Target, a DUF3958 family protein from Listeria fleischmannii: MVTWQELHEEEREWVAKVENNEFVQWKIEEIKEEYADHFGRSLRFIQRLEEQFHGHHHPHIYHQAMEEMIHHSRDMVYDLEYMQENLKRENVRFRQELDDISHHKRIVSYQEERGSRL

Starting nanobody (VHH), numbered sequentially along the chain: QVQLVETGGGLVQAGGSLRLSCAASGSISSINRVGWFRQAPGKEREFVATIFTEIGSTYYADSVKGRFTISRDNGKNMVYLQMHSLKPEDTAIYYCAAARRPSSSSAEYYDYWGQGTQVTVSS

This is the structural model for those sequences.
Amino acid sequence: MVTWQELHEEEREWVAKVENNEFVQWKIEEIKEEYADHFGRSLRFIQRLEEQFHGHHHPHIYHQAMEEMIHHSRDMVYDLEYMQENLKRENVRFRQELDDISHHKRIVSYQEERGSRL
Amino acid sequence: QVQLVETGGGLVQAGGSLRLSCAASGSISSINRVGWFRQAPGKEREFVATIFTEIGSTYYADSVKGRFTISRDNGKNMVYLQMHSLKPEDTAIYYCAAARRPSSSSAEYYDYWGQGTQVTVSS
Repeated sequence: MVTWQELHEEEREWVAKVENNEFVQWKIEEIKEEYADHFGRSLRFIQRLEEQFHGHHHPHIYHQAMEEMIHHSRDMVYDLEYMQENLKRENVRFRQELDDISHHKRIVSYQEERGSRL
Repeated sequence: QVQLVETGGGLVQAGGSLRLSCAASGSISSINRVGWFRQAPGKEREFVATIFTEIGSTYYADSVKGRFTISRDNGKNMVYLQMHSLKPEDTAIYYCAAARRPSSSSAEYYDYWGQGTQVTVSS
């Protein structure tokens, strides 16, 4: 038989899961911003190296490096966005679980007030 | 339903410290997170810091990382913003804000707002 106190403790665990899910979403957005800034600086650095050695060096090395950086950047952003989508779906599930347990607490509370017939 | 009242603002010299307080009352058990925002004259309101009420995790704007600390008491009816190494660009009206459960998917969405407290940092 599940008591009100046991449901209350489970409710708090689900609240923590919702809060942690939202915190992780904030952190992923922060990572996306930091990555974009780092990528931009790195790309500009490679472009300046290409400009300094234009003419007599193998320019294909710098162009190939920039193309590889762009490709990996797109893969990283795609992975981060995929994680965000999963976290959003998880958030909906967690909120549903929280609603269900809050409802169960109310039922058990009424039953305990009326003299436990469960 | 939730009322938020900020205190602790004032005038302080650059390099100084100040602690802001946010007192929450009303239906506070429904609050998911509490945060601080600020608005300088002629500028848009900007995010400063937030704290999640159950897990206690904190998040800061880049402009204040390492200088500001958000915290709460165990009763979860007071939230503090400790400010160190204050700069003239920190001059603004500081607002306490709270988001209820379930919160929106936006990390910056807040349902309740205080009236604000002025912080002025002189050079």

All structures and binding effects here are computational predictions, not experimental measurements.

## Mutant 1: I55V/Y59D

Both edits lay in the binder's CDR2. I55 touched target A16, E19 and N20, with a backbone hydrogen bond to E19, and Y59 rested against target W26, K27 and E30. I55V/Y59D yielded a far looser predicted binder than the starting baseline. No reliable complex emerged. An aspartate at 59 would remove aromatic surface and put negative charge near target E30, a plausible cause, although I55V may have contributed.

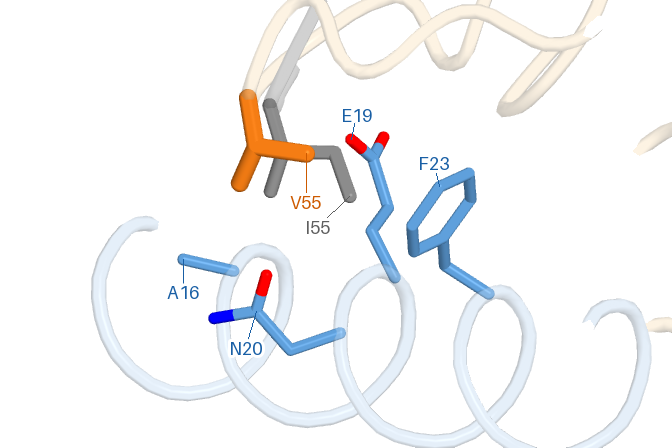
I55V is shown with the old side chain in gray, the new one in orange and target A16, E19, N20 and F23 in blue. These views use one predicted model apiece and draw its polar contacts as dashes; the description keeps to bonds found in a majority of the models.

## Mutant 2: F52Y/A107D

F52 in CDR2 lay against target E19, E22 and F23, while A107 in CDR3 had no persistent contact. The predicted binding verdict was unfavorable. Y52 kept those neighbors and hydrogen-bonded to target W26, but binder T50 lost its contact with W26, and D107 stayed unengaged. The added hydroxyl may have disturbed the local fit, or the aspartate may have been costly near an acidic surface.

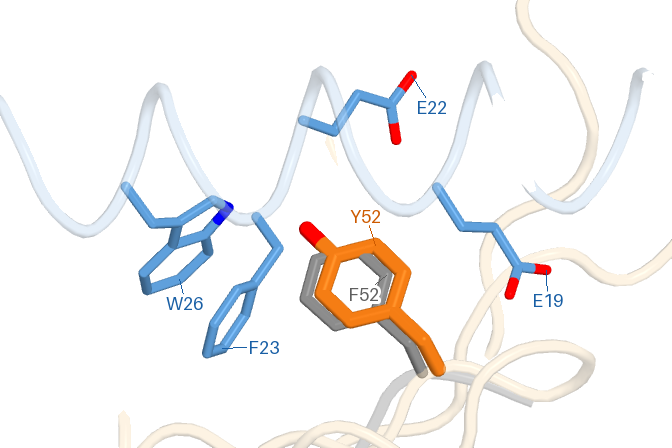
F52Y is shown with target E19, E22, F23 and W26.

## Mutant 3: E54Y/S104G

E54 in CDR2 formed a salt bridge with target R12, touched V15 and A16, and hydrogen-bonded to E19 through its backbone. S104 in CDR3 had no lasting contact. The mutant was classified as strongly affinity-reducing in the prediction. It could not be placed dependably on the target, possibly because tyrosine cannot supply the charge that paired with R12.

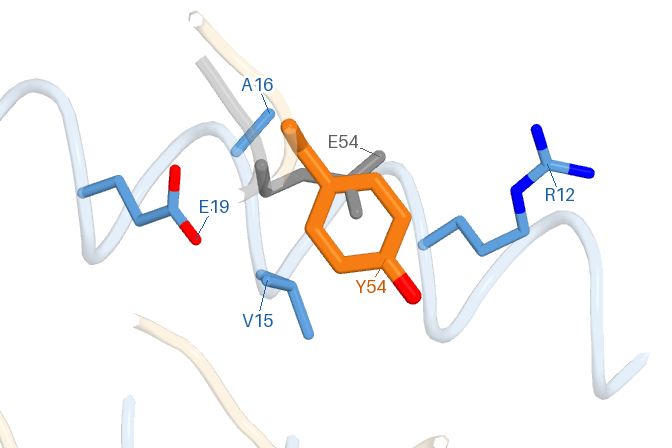
E54Y is shown with target R12, V15, A16 and E19.

## Mutant 4: Y59L/P102L

Y59 contacted target W26, K27 and E30, and P102 in CDR3 touched target R95. Y59L/P102L yielded a tighter predicted binder and became the baseline. L59 exchanged target E30 for F23, while L102 reached target L98 and D99. Binder N32 gained contact with target E19, and T50 lost W26. Each leucine found a new hydrophobic partner, which probably helped, though their contributions could not be separated.

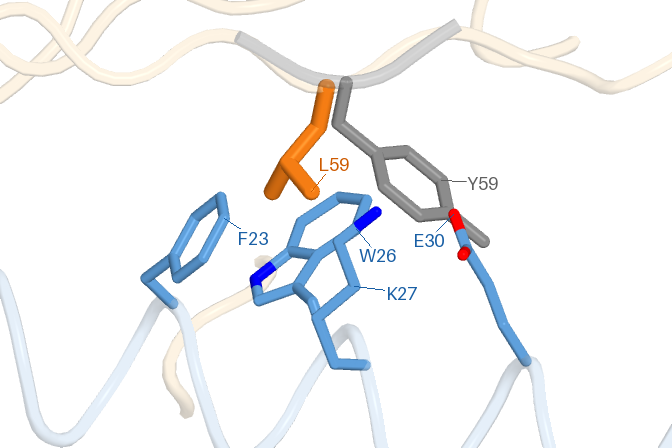
Y59L is shown with target F23, W26, K27 and E30.

## Mutant 5: I55A/E108P

I55 covered target A16, E19 and N20, and E108 in CDR3 touched target W26. The predicted verdict was neutral, and the baseline stood. A55 kept only the backbone hydrogen bond to E19, while P108 still met W26, as T50 now did again. Salt bridges from binder K65 to target E30 and binder R101 to target E11 disappeared, along with L102's contact with target L98. The I55 side chain thus appeared dispensable, unless the proline compensated.

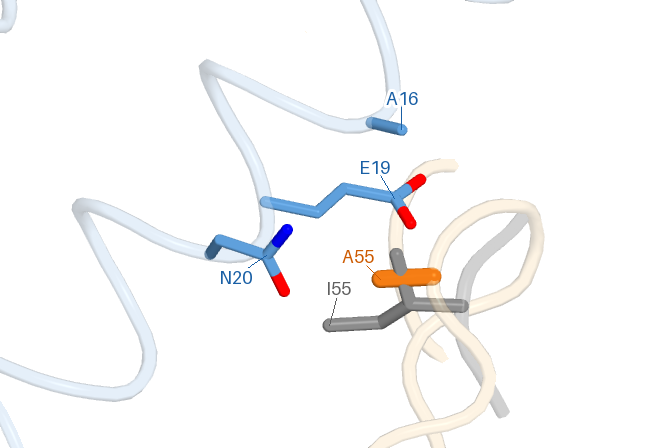
I55A is shown with target A16, E19 and N20.

## Mutant 6: E54V/L59M

E54 supplied the salt bridge to target R12, and L59 sat against target F23, W26 and K27. The computed classification was strongly affinity-reducing. V54 preserved the contacts with target V15 and A16 and the backbone bond to E19, but not the salt bridge. Since M59 retained all of leucine's partners, the missing charge was the likelier cause.

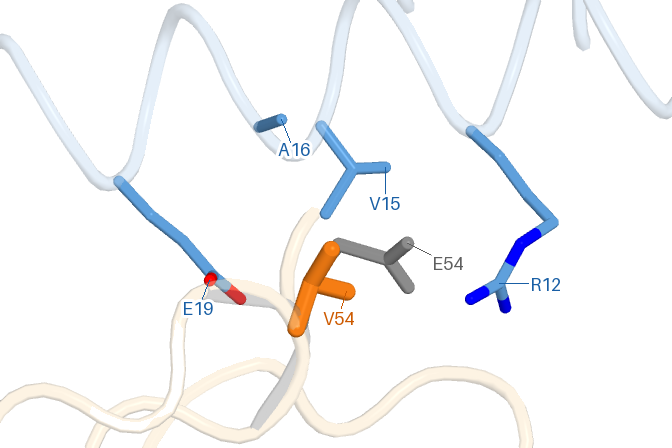
E54V is shown with target R12, V15, A16 and E19.

## Mutant 7: T53I/A99K

T53 in CDR2 only grazed target E19, and A99 in CDR3 had no regular partner. These edits gave a binder predicted to be tighter, and both were carried forward. I53 remained marginal, but K99 formed a salt bridge with target E22. Binder R33 and T50 gained contact with target W26, and S105 with E22, while the K65 and R101 salt bridges were lost. Placing a positive charge beside E22 was the most evident explanation, though it was not tested alone.

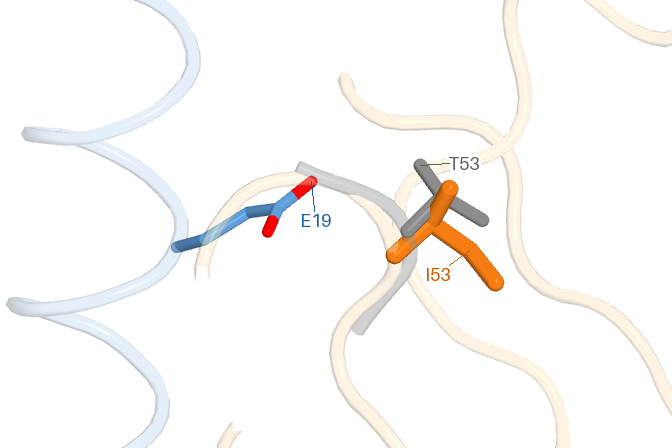
T53I is shown with target E19.

## Mutant 8: E54W/S105N

E54 still paired with target R12 beside V15 and A16, and S105 in CDR3 touched target E22. The predicted verdict was strongly unfavorable. The modelled complex was too uncertain to assign contacts. As with tyrosine, a large neutral ring at 54 would forfeit the salt bridge and might crowd the target helix, but a role for S105N could not be excluded.

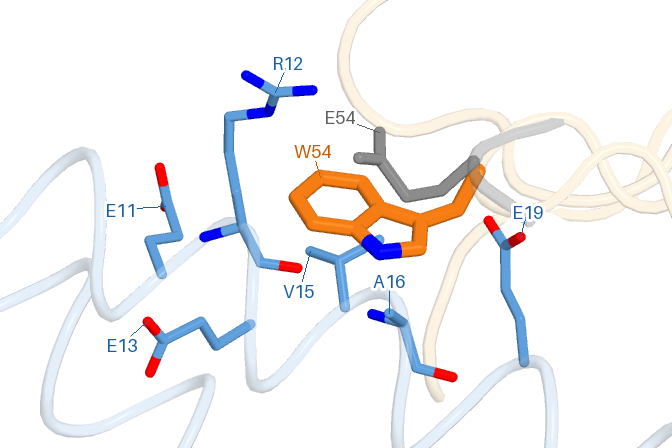
E54W is overlaid on the baseline pose with target R12, V15, A16 and E19.

## Mutant 9: N32Y/T50Y

N32 in CDR1 touched target E19 and hydrogen-bonded to E22, and T50 in CDR2 contacted target W26. The prediction classed the pair as affinity-reducing. Both tyrosines kept these interactions, and Y32 added target V18. However, the binder lost its K99 salt bridge and its R33 and S105 contacts, and its D62 approached the like-charged target E33. The K65 and R101 salt bridges returned. The larger rings may have displaced more useful interactions around target E22 and W26.

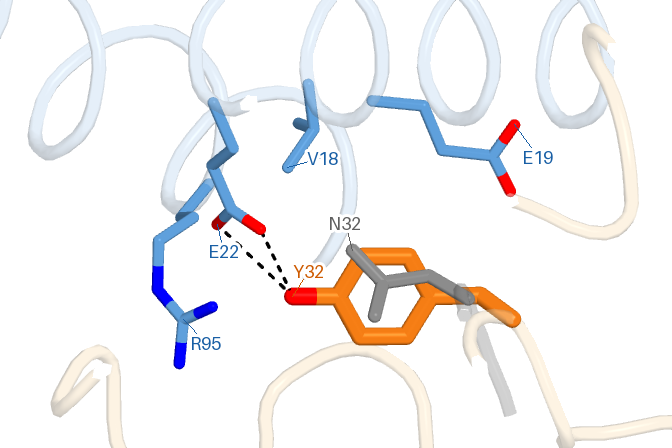
N32Y is shown with target V18, E19, E22 and R95.

## Mutant 10: L102N/A107N

In the current baseline, L102 lay against target R95 and hydrogen-bonded to it through the backbone, while A107 touched target W26. L102N/A107N yielded a predicted binder equivalent to the baseline and was not kept. N102 scarcely reached R95, but binder R101 took up a backbone bond to it. N107 contacted target W26 and E29 and hydrogen-bonded to the W26 backbone. These gains may have balanced the lost leucine contact and a new approach of binder K99 to the positively charged R95.

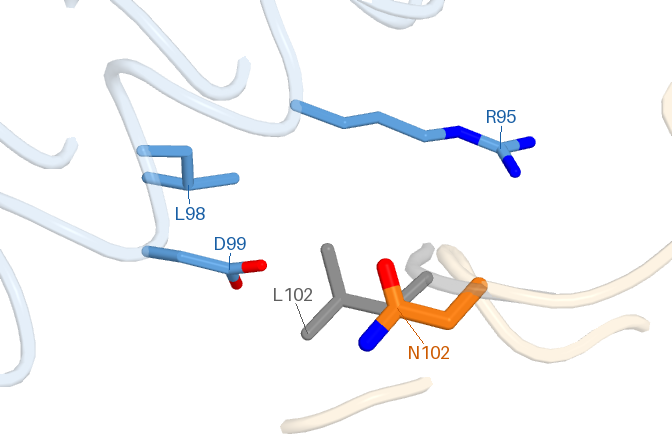
L102N is shown with target R95, L98 and D99.

## Mutant 11: F52Y/E54S

F52 contacted target E19, E22 and F23, and E54 engaged target R12, V15, A16 and E19. The computed binding verdict was unfavorable. Y52 kept the same neighbors, whereas S54 retained only the backbone bond to E19, and binder S105 lost target E22. Serine's lack of charge and reach offered one explanation, but F52Y had also appeared in an earlier losing mutant.

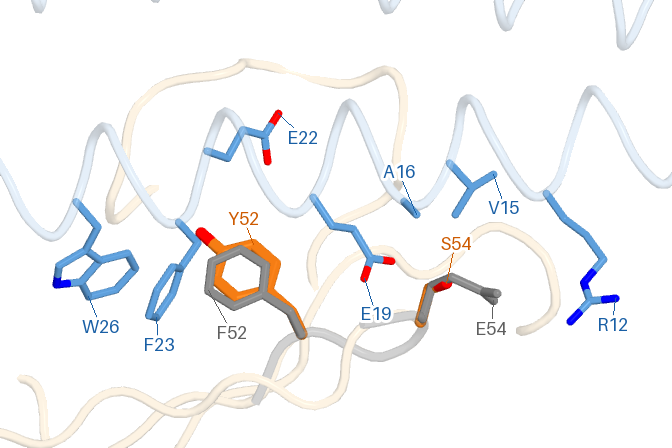
F52Y/E54S is shown with target R12, V15, A16, E19, E22, F23 and W26.

## Mutant 12: E54H/I55K

E54 and I55 together spanned target R12, V15, A16, E19 and N20. Their replacement was classified as affinity-reducing in the prediction. H54 touched R12 without forming a salt bridge, and K55 lost N20. Both backbone bonds to E19 survived, and binder S105 gained a hydrogen bond to target N91. Contact with R12 apparently did not substitute for charge pairing, although the lysine may also have carried a cost.

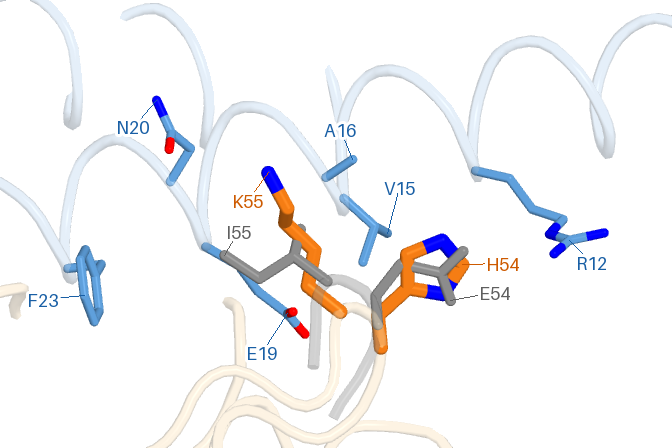
E54H/I55K is shown with target R12, V15, A16, E19, N20 and F23.

## Mutant 13: F52R/A107L

F52 lay across target E19, E22 and F23, and A107 adjoined target W26. F52R/A107L gave a much looser predicted binder. No trustworthy binding arrangement was found. Despite the two nearby glutamates, arginine may have been a poor replacement for a flat, nonpolar ring beside F23. Crowding by L107 was also possible.

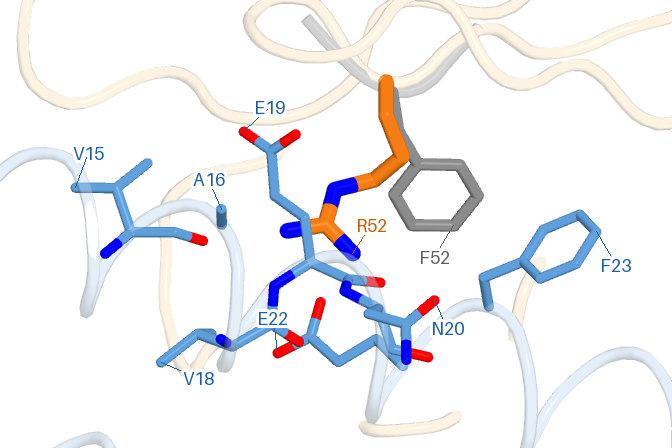
F52R is overlaid on the baseline pose with target E19, E22 and F23.

## Mutant 14: F52Y/L59Y

F52 and L59 shared target F23, with F52 also touching E19 and E22, and L59 touching W26 and K27. The predicted verdict was unfavorable. Y52 hydrogen-bonded to W26, while Y59 traded F23 for target E30. Binder K65 regained its salt bridge to E30, but binder D62 also came close to that like charge. R101 gained a backbone bond to target R95, and the R33 and S105 contacts vanished. All three F52Y mutants had now fared worse, suggesting that the hydroxyl was unhelpful, though it was never isolated.

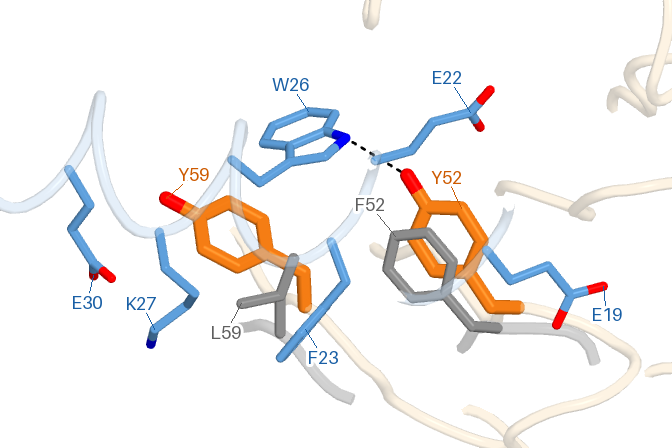
F52Y/L59Y is shown with target E19, E22, F23, W26, K27 and E30.

## Mutant 15: L59F/Y110R

L59 met target F23, W26 and K27, whereas Y110 in CDR3 only brushed W26. The mutant's predicted class was strongly affinity-reducing. F59 contacted W26 and target E30 but lost F23 and K27, and R110 found no stable partner. In CDR3, the K99 salt bridge, R101's contact with target V15 and L102's backbone bond to target R95 all disappeared. New bonds from binder K65 to E30 and Y109 to target E22 evidently did not compensate. Either edit could have unsettled the interface.

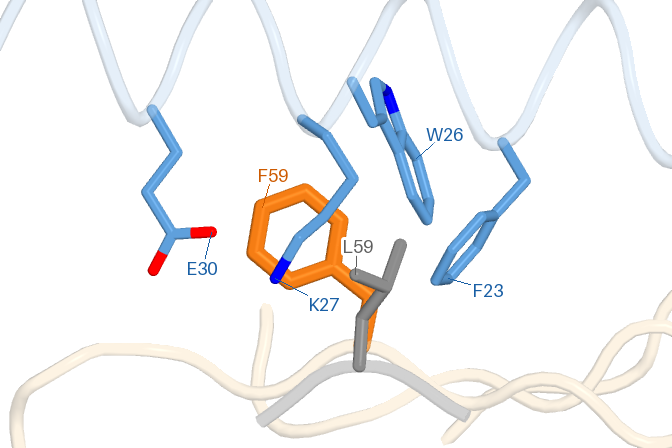
L59F is shown with target F23, W26, K27 and E30.

## Mutant 16: S105G/A107V

Within CDR3, S105 touched target E22 and A107 touched target W26. S105G/A107V yielded a tighter predicted binder and became the baseline. G105 made only glancing contacts with target E22, Q25, N91 and R95, while V107 lay against both Q25 and W26. Binder Y110 settled against W26 as R33 left it. Valine probably added useful nonpolar surface, and glycine may have let the loop fit more closely, but neither was tested separately.

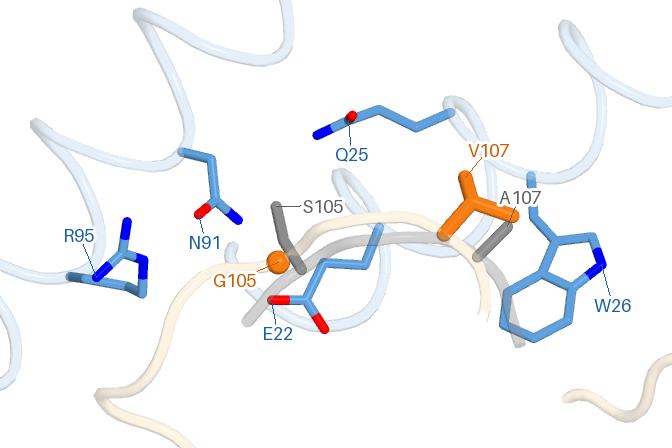
S105G/A107V is shown with target E22, Q25, W26, N91 and R95.

## Final design and target preferences

The best design carried T53I/Y59L/A99K/P102L/S105G/A107V. It had a confidently modelled interface and was predicted to bind far better than the starting nanobody.

Final sequence: QVQLVETGGGLVQAGGSLRLSCAASGSISSINRVGWFRQAPGKEREFVATIFIEIGSTLYADSVKGRFTISRDNGKNMVYLQMHSLKPEDTAIYYCAAKRRLSSGSVEYYDYWGQGTQVTVSS

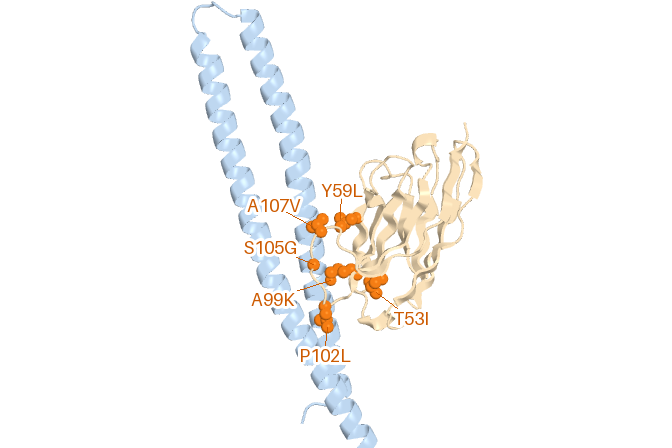
The final complex is shown with the target in pale blue, the binder in pale orange and side chains that differ from the start as orange spheres.

The predictions favored nonpolar coverage of the helical face bearing target F23 and W26. Binder F52 and L59 covered F23, while F47, T50, L59, V107, E108 and Y110 surrounded W26. Phenylalanine was preferred at 52 and leucine at 59, where aromatic replacements lost contact with F23. Valine at 107 beside glycine at 105 also suited this site.

Around that patch, the predictions favored complementary charges: glutamate at binder 54 for target R12, and lysine at binder 99 for target E22, which binder R33 and N32 also engaged. Binder R101 paired with target E11, L102 reached target L98, and backbone bonds tied binder 54 and 55 to target E19 and binder 102 and 103 to target R95. Positions 55, 102 and 108 appeared more tolerant, and the salt bridge from binder K65 to target E30 seemed expendable.

Because edits always came in pairs, the cautions are inferences. The predictions argued most consistently against removing the acid at 54, and also against tyrosine or arginine at 52, aspartate or aromatic rings at 59, and tyrosines at 32 and 50 together. Extra hydrogen bonds offered little when they came with the loss of existing packing or charge pairs.